Mutating a minibinder against a Desulfovibrio TetR/AcrR family regulator

A phenylalanine stands out on this target, a TetR/AcrR family transcriptional regulator from Desulfovibrio, offering a greasy ring amid charged neighbours. The 65-residue helical minibinder started out lying across it.

Target: MPRPSRKIAIMQAAARLFAAKGYNAVSVRDIAAEMELTPASLYYYFPDKETLYRQTLVMVFTGVQSAFKAPQGTTGIEKMECLIRNVVTYCCGNPIFTRLLLRELNEGLEERLHFLADSVFATLHENFIKILAQYGIRDTERIMESIESSLIGYLQLSRVSHSLRHYAGHPLTAAVIAERICAQIRRELQP

Starting binder: MSEREREKQEEAERLMARADKAMAEILRISAMGDGERLSPENRKRMKELAAEYHELFQRMLALMQ

Predicted starting complex, target first:
Amino acid sequence: MPRPSRKIAIMQAAARLFAAKGYNAVSVRDIAAEMELTPASLYYYFPDKETLYRQTLVMVFTGVQSAFKAPQGTTGIEKMECLIRNVVTYCCGNPIFTRLLLRELNEGLEERLHFLADSVFATLHENFIKILAQYGIRDTERIMESIESSLIGYLQLSRVSHSLRHYAGHPLTAAVIAERICAQIRRELQP
Amino acid sequence: MSEREREKQEEAERLMARADKAMAEILRISAMGDGERLSPENRKRMKELAAEYHELFQRMLALMQ
């Protein structure tokens, strides 16, 4: 039986390498070397690179659910804003998560995007919508789409924002991103 | 401490085994699609398996802390 702690460590090393270099530039040998394993030992855990990559992505993307815990606030809108801040903080504080997400959204093969949609994204999306509904937020599908598109846009911009904003402004911190998204959503929720 | 740690390790191993089983089925169903969208039945099963995997993995990580 493969040891669970070793399997997780292999996926964590794979996540670092895939985030840094992209899928095509990383080999099973690279990951095995990082773990001080032979390639044969790594194949004992994962039959091929695509399988390792898909499992790694599911593991990494499910991690954002730790940010879904019960937020602070007295009103539904306050609870939603806390939840948005928690998610933004998670993404900004977990660059491997963010880099892999953006790589797949921008460059992912159609087959892998369908796999991710079915195996992890739909579940995350639905869980977030259920939480918003529990807080009394109406029109949850539209609101969630607004949150998602704004977050992705800010995460993409943050990759270059220091260079752009250094010459013209300030960097997009987690706090700035969260406030801008919350302000936008508050306006969208006004009757 | 070492006894409680052993019990946490054993439970984490049981959770990982169940998560691996769910993941194996997720991967099998995905391979049936071969670049096309899954049938409604397989999408529903995929959703159930993904939810199971997420729950098991989170419980396992909590024990490893």
């Amino acid at each position: 039986m493969p040891r669970p702690s070793r399997k997780i460590a292999i996926m964590q090393a794979a996540a670092r390498l895939f985030a840094a270099k992209g899928y095509n530039a990383v080999s099973v040998r690279d990951i095995a070397a990082e773990m001080e394993l032979t390639p044969a030992s790594l194949y004992y855990y994962f039959p091929d690179k695509e399988t390792l990559y898909r499992q790694t992505l599911v593991m990494v993307f499910t991690g954002v659910q730790s940010a879904f815990k019960a937020p602070q606030g007295t009103t539904g809108i306050e609870k939603m804003e806390c939840l948005i801040r928690n998610v933004v903080t998670y993404c900004c504080g977990n660059p491997i998560f963010t880099r892999l997400l953006l790589r797949e959204l921008n460059e992912g093969l159609e087959e892998r995007l369908h796999f991710l949609a079915d195996s992890v994204f739909a579940t995350l999306h639905e869980n977030f919508i259920k939480i918003l509904a529990q807080y009394g937020i109406r029109d949850t599908e539209r609101i969630m789409e607004s949150i998602e598109s704004s977050l992705i846009g800010y995460l993409q911009l943050s990759r270059v924002s220091h260079s752009l904003r250094h010459y013209a402004g300030h960097p997009l911190t987690a706090a700035v991103i969260a406030e801008r998204i919350c302000a936008q959503i508050r306006r969208e929720l006004q009757p | 401490m070492s006894e409680r740690e052993r019990e946490k390790q054993e439970e984490a191993e049981r959770l990982m085994a169940r998560a691996d089983k769910a993941m194996a089925e997720i991967l099998r169903i995905s391979a049936m699609g071969d670049g096309e969208r899954l049938s409604p039945e397989n999408r529903k099963r995929m959703k159930e398996l993904a939810a199971e995997y997420h729950e098991l993995f989170q419980r396992m990580l909590a024990l490893m802390q």

All structures and binding changes here were computed, and none were measured. Each trial mutated the binder and was compared with the baseline, the best design up to then.

Trial 1 was F57M, in the binder's third helix, where Phe57 rested against target Met59. Predicted binding held, and the baseline stayed. Methionine only grazed target Ile8, suggesting the ring was not essential here.

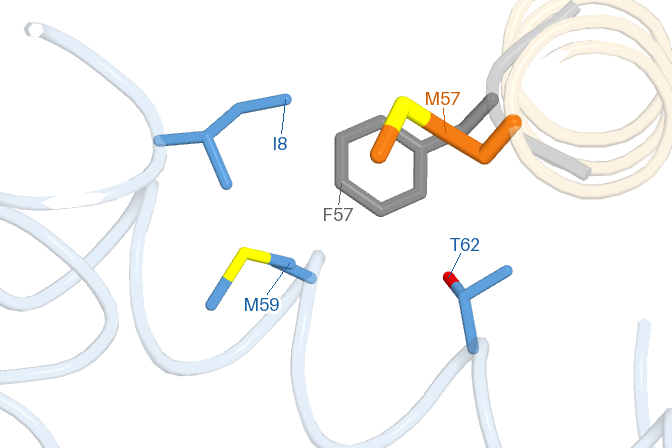
F57M near target Ile8, Met59 and Thr62, with the old side chain gray, the new one orange and target residues blue. In every panel, a dashed line is a polar contact in that particular model; some don't hold up in repeat predictions, and the text doesn't count them.

Trial 2 combined D20Q, S30A and D34H. Asp20 formed a salt bridge with target Lys7, Ser30 hydrogen-bonded to target Arg54 and touched Phe115, and Asp34 had no steady partner. Predicted affinity fell sharply, and the variant could not be placed reliably. Losing the charge pair or the hydroxyl may have contributed.

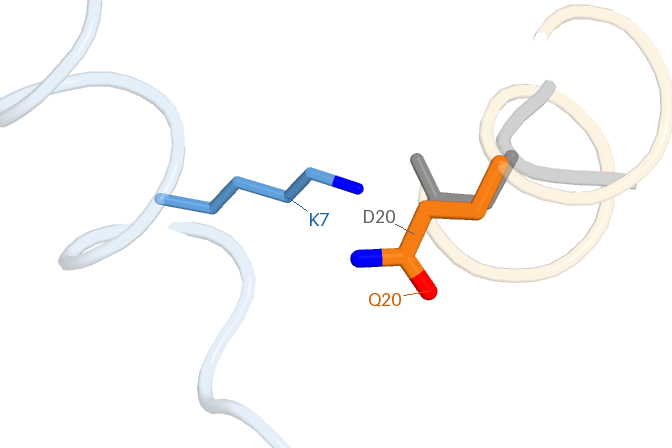
D20Q laid onto the earlier pose, beside target Lys7.

Trial 3 paired M23K with Q58F. Met23, in the first helix, lay against target Gln55 and Val58, while Gln58 brushed target Thr62. The variant was predicted to bind far more weakly than the baseline. No dependable pose emerged; a charge beside the greasy valine was one possible cause.

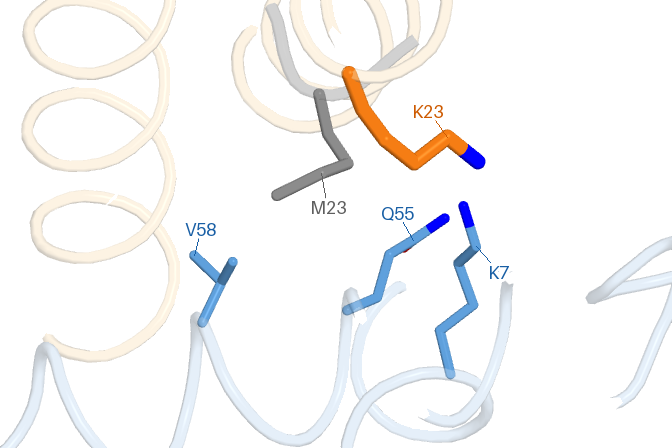
M23K with target Lys7, Gln55 and Val58.

Trial 4 tried L27W and H54N. Leu27 touched target Arg54 and Phe115; His54 touched target Thr62 and Val120 and hydrogen-bonded to Gln65. The result was a tighter predicted binder and became the baseline. The pose shifted, with Trp27 adding target Val58 and Arg112 to leucine's partners, while Asn54 kept only Thr62. The broad indole plausibly filled this patch better, although neither mutation was tried alone.

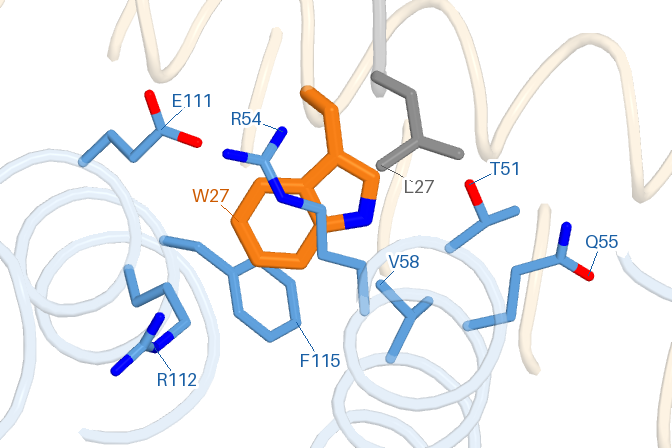
L27W among target Arg54, Val58, Arg112 and Phe115.

Trial 5 was E13F, at a first-helix glutamate touching target Met1 and Pro4. The computed verdict was strongly destabilizing for binding. The model found no convincing placement, so perhaps this exposed end of the target suited a flexible polar side chain better than a ring.

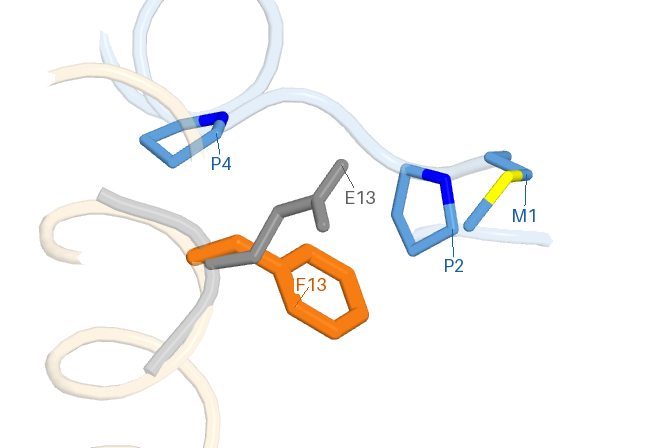
E13F near target Met1, Pro2 and Pro4.

Trial 6 made L61F and M64I near the binder's C-terminus. Both original residues touched target Ile8, and Met64 also reached Ser5. Basically, the pair pushed predicted binding far downward. Local contacts survived, and Ile64 added target Pro4, but binder Ile26 and Trp27 lost target Val58, and Trp27 also lost Arg112. Stiffer side chains at this end may have levered the centre out of position.

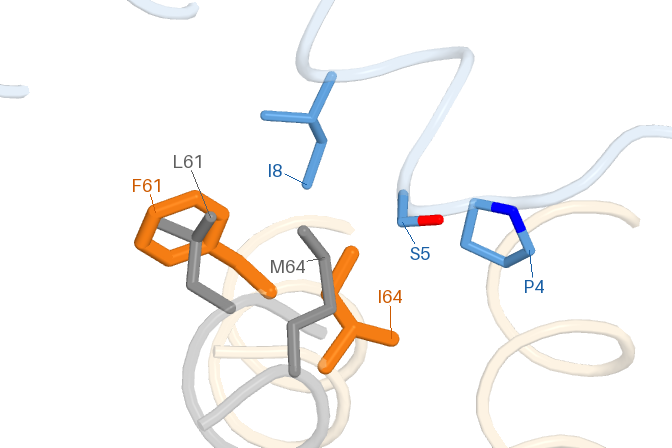
M64I and L61F beside target Pro4, Ser5 and Ile8.

Trial 7 was I26K, at a first-helix isoleucine nestled against target Val58 and Phe115. Predicted binding worsened greatly, leaving no trustworthy pose. Lysine probably put a charge where those hydrophobic side chains needed a nonpolar cover.

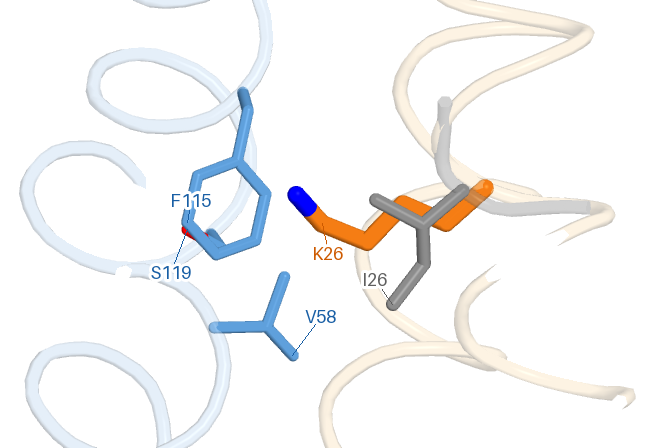
I26K laid onto the earlier pose, with target Val58, Phe115 and Ser119.

Trial 8 combined Q9S, M23Y and F57A. Gln9 skimmed target Arg3, Met23 met target Gln55 and Val58, and Phe57 met target Ile8 and Met59. Computed affinity dropped steeply, and the docking became uncertain. Tyrosine may have crowded its site, or alanine left a gap.

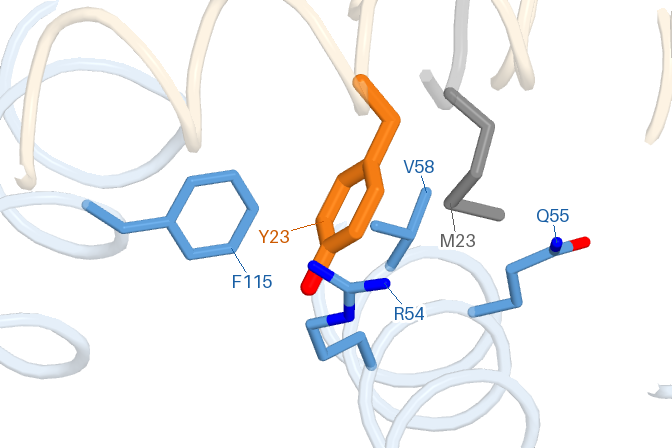
M23Y with target Arg54, Gln55, Val58 and Phe115.

Trial 9 made L38F, A50D and Y53W. On the target, Leu38 touched His114, Ala50 touched Ser119, and Tyr53 spanned Val58, Met59 and Thr62. This variant was modelled as much weaker than the baseline. Asp50 gained a hydrogen bond to target Thr123, but Phe38 only grazed Asp118 and Trp53 kept just Val58. Binder Ile26 and Trp27 both lost that valine, so disturbed central packing probably outweighed the gains.

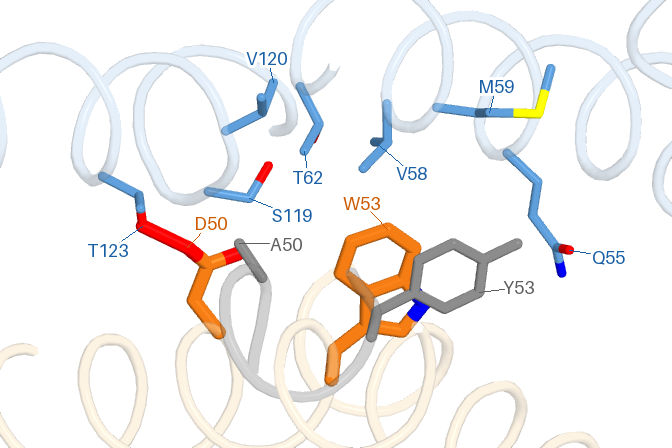
Y53W and A50D near target Val58, Met59, Thr62, Ser119 and Thr123.

Trial 10 was A12L, at a first-helix alanine touching target Pro4. It gave a tighter predicted binder and was kept. Leucine had the same partner, and presumably covered more of the nonpolar proline ring.

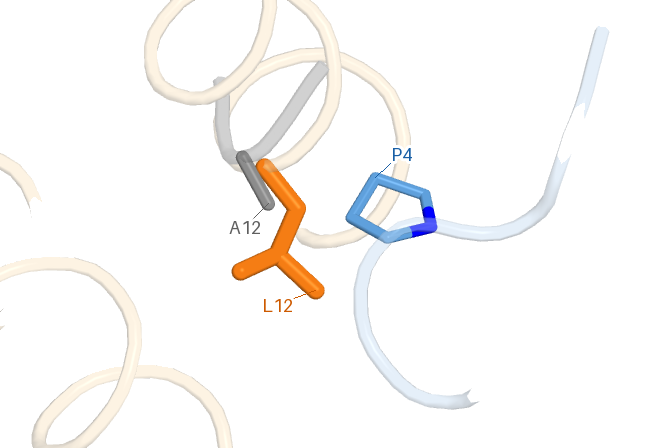
A12L beside target Pro4.

Trial 11 was M23S, replacing the methionine against target Gln55 and Val58. The mutation was computed to stabilize binding and joined the baseline. Ser23 touched only Val58, while binder Trp27 reached target Leu57, and binder Ser30 traded its hydrogen bond with target His114 for bonds to the backbone of Glu111 and Phe115. A smaller side chain seemingly let the helix settle in.

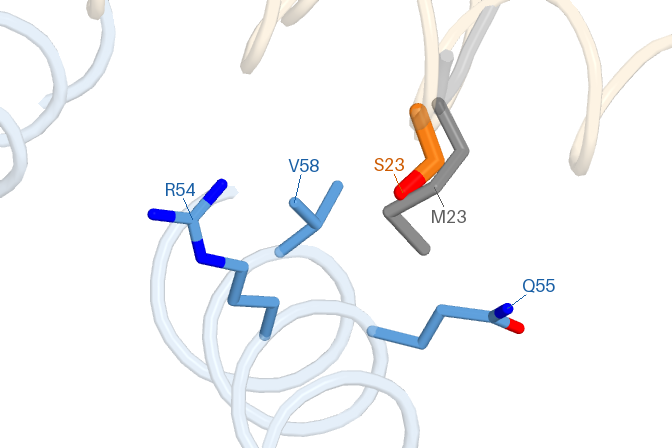
M23S with target Arg54, Gln55 and Val58.

Trial 12 combined D34E, K44R and A50I. Asp34 brushed target His114, Lys44 had no steady partner, and Ala50 touched target Ser119. Together they pushed predicted binding upward, and all were carried forward. Ile50 reached target Thr62, Gln65 and Phe115 as well as Ser119, while binder Ser30 reverted to target His114. Glu34 and Arg44 made no lasting contact, so isoleucine filling spare room was the likeliest explanation, though it was not isolated.

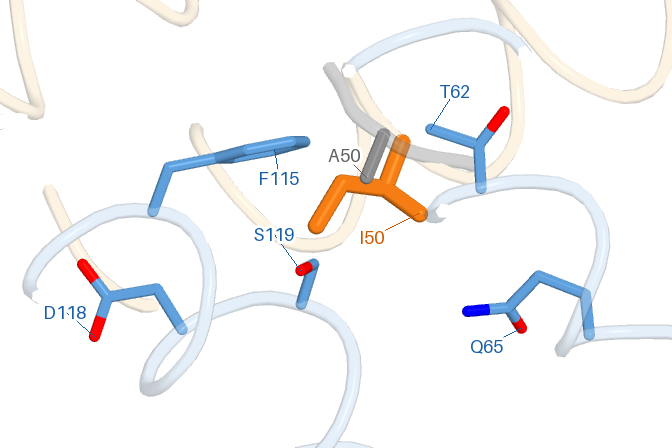
A50I among target Thr62, Gln65, Phe115 and Ser119.

Trial 13 paired S30V with F57K. Ser30's backbone hydrogen-bonded to target His114, and Phe57 lay against target Ile8 and Met59. Predicted binding worsened. Val30 touched target His114, Phe115 and Asp118, and Lys57 hydrogen-bonded to Met59's backbone, but binder Arg37 lost His114 and its salt bridge to Asp118. That loss, or giving up hydrophobic contact at binder position 57, could have been responsible.

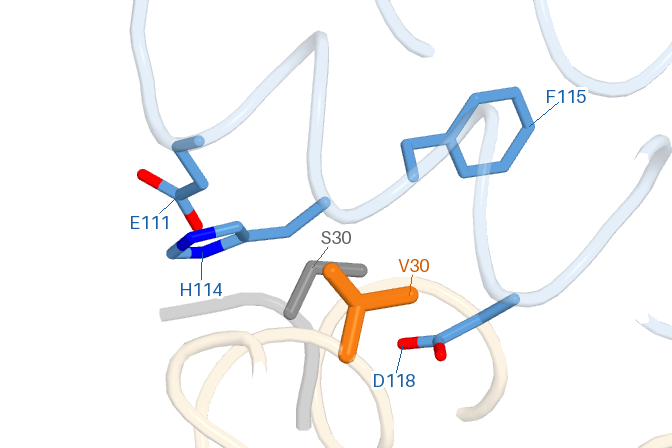
S30V with target Glu111, His114, Phe115 and Asp118.

Trial 14 made S23A and L38I. Ser23 touched target Val58, and second-helix Leu38 only skimmed target Asp118. Predicted affinity hardly moved, so the baseline stood. Ala23 kept the valine contact and Ile38 had no steady partner, suggesting that small size mattered more than serine's hydroxyl.

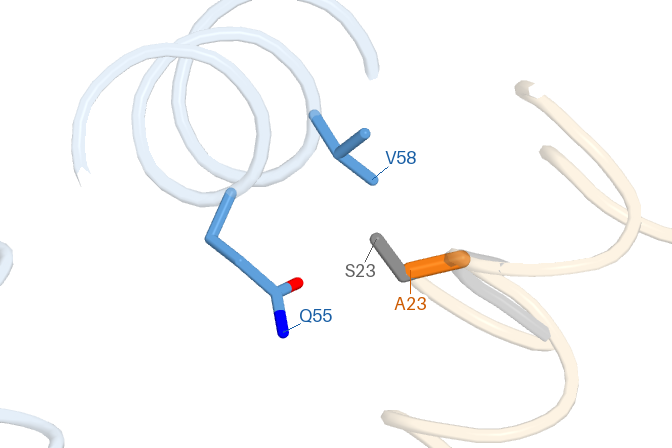
S23A beside target Gln55 and Val58.

Trial 15 combined L12D, K47R and M64I. Leu12 covered target Pro4, Lys47 formed a salt bridge with target Glu126, and Met64 touched target Ser5 and Ile8. The variant was predicted to bind more weakly than the baseline. Each replacement kept its partners, but binder Glu13, Met16 and Ile50 lost target Pro4, Ile8 and Phe115, respectively. Aspartate against proline was a plausible culprit, as was M64I, shared with trial 6.

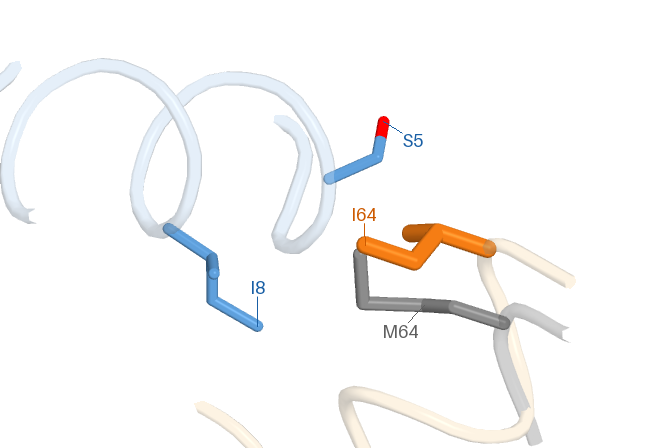
M64I near target Ser5 and Ile8.

Trial 16 was Y53H, at the third-helix tyrosine spanning target Val58, Met59 and Thr62. The result was about as tight a predicted binder as the baseline, and was not kept. Histidine retained Val58 and Met59, and binder Phe57 gained target Met11, so a smaller ring apparently sufficed.

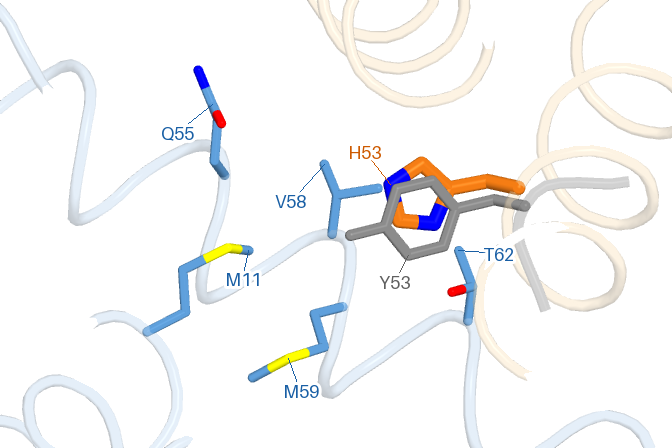
Y53H with target Met11, Val58, Met59 and Thr62.

Trial 17 was S23K, at the serine facing target Val58. The computed verdict was heavily destabilizing. Lysine touched Val58 and hydrogen-bonded to target Gln55, yet binder Arg37 lost target His114 and Asp118, and binder Asn54 lost target Thr62. The long side chain probably wedged the partners apart, consistent with the other large residues tried here.

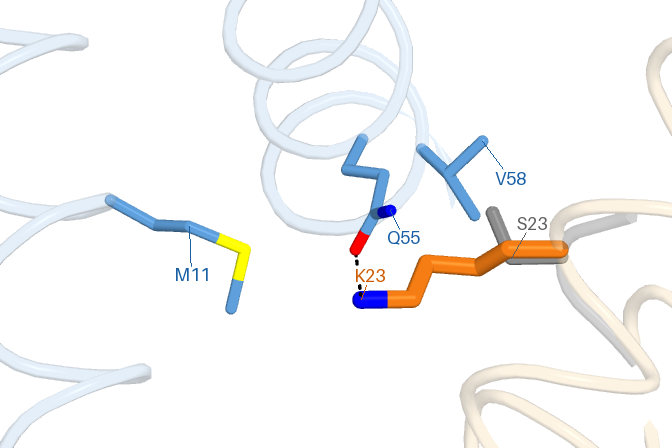
S23K near target Met11, Gln55 and Val58.

Trial 18 was W27E. Trp27 hydrogen-bonded to the backbone of target Arg54 and lay among Arg54, Leu57, Val58, Glu111, Arg112 and Phe115. The mutation pushed predicted binding downward. Glutamate retained only Arg54, now with a salt bridge, and binder Ser23 lost target Val58. A charge pair apparently could not replace the indole's broad coverage.

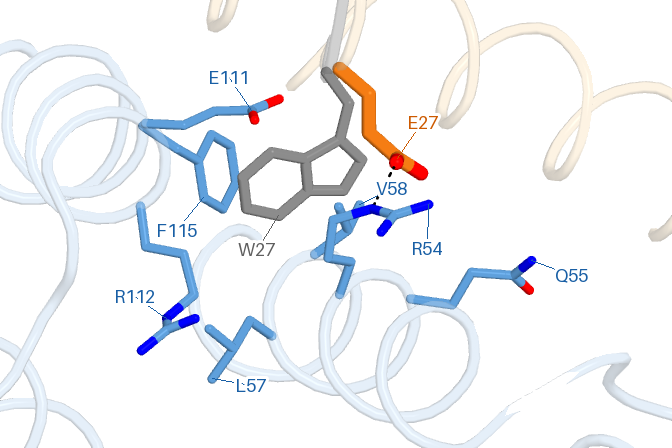
W27E among target Arg54, Leu57, Val58, Arg112 and Phe115.

The best design was therefore the one from trial 12, carrying A12L, M23S, L27W, D34E, K44R, A50I and H54N. It was predicted to bind far better than the start, with a confidently modelled interface.

Final binder: MSEREREKQEELERLMARADKASAEIWRISAMGEGERLSPENRRRMKELIAEYNELFQRMLALMQ

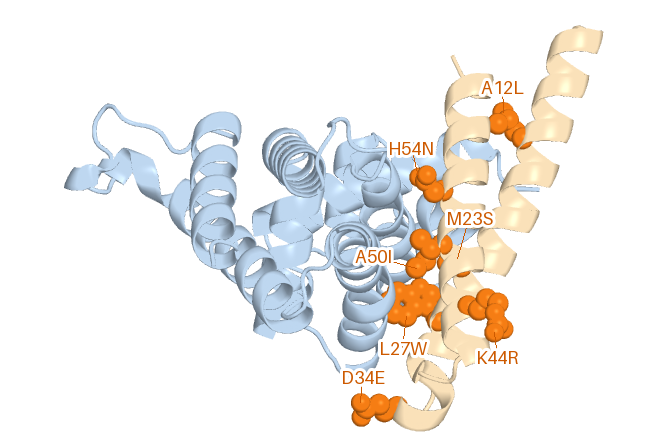
The final complex, with the target pale blue, the binder pale orange and side chains that differ from the start as orange spheres.

The predictions favored hydrophobic coverage of target Val58 and Phe115, using binder Ile26, a broad ring at 27 and probably isoleucine at 50, with a small serine or alanine at 23. At the target's N-terminal end, they favored leucine at binder position 12 and retaining Glu13 and probably Met64. Binder position 53 accepted tyrosine or histidine, and 57 phenylalanine or methionine. The best model also had salt bridges from binder Asp20, Arg37 and Lys47 to target Lys7, Asp118 and Glu126, though none was tested alone. What the predictions disfavored was bulk at binder position 23, lysine at 26, glutamate at 27, phenylalanine at 13, and new polar contacts gained at the cost of the surrounding fit.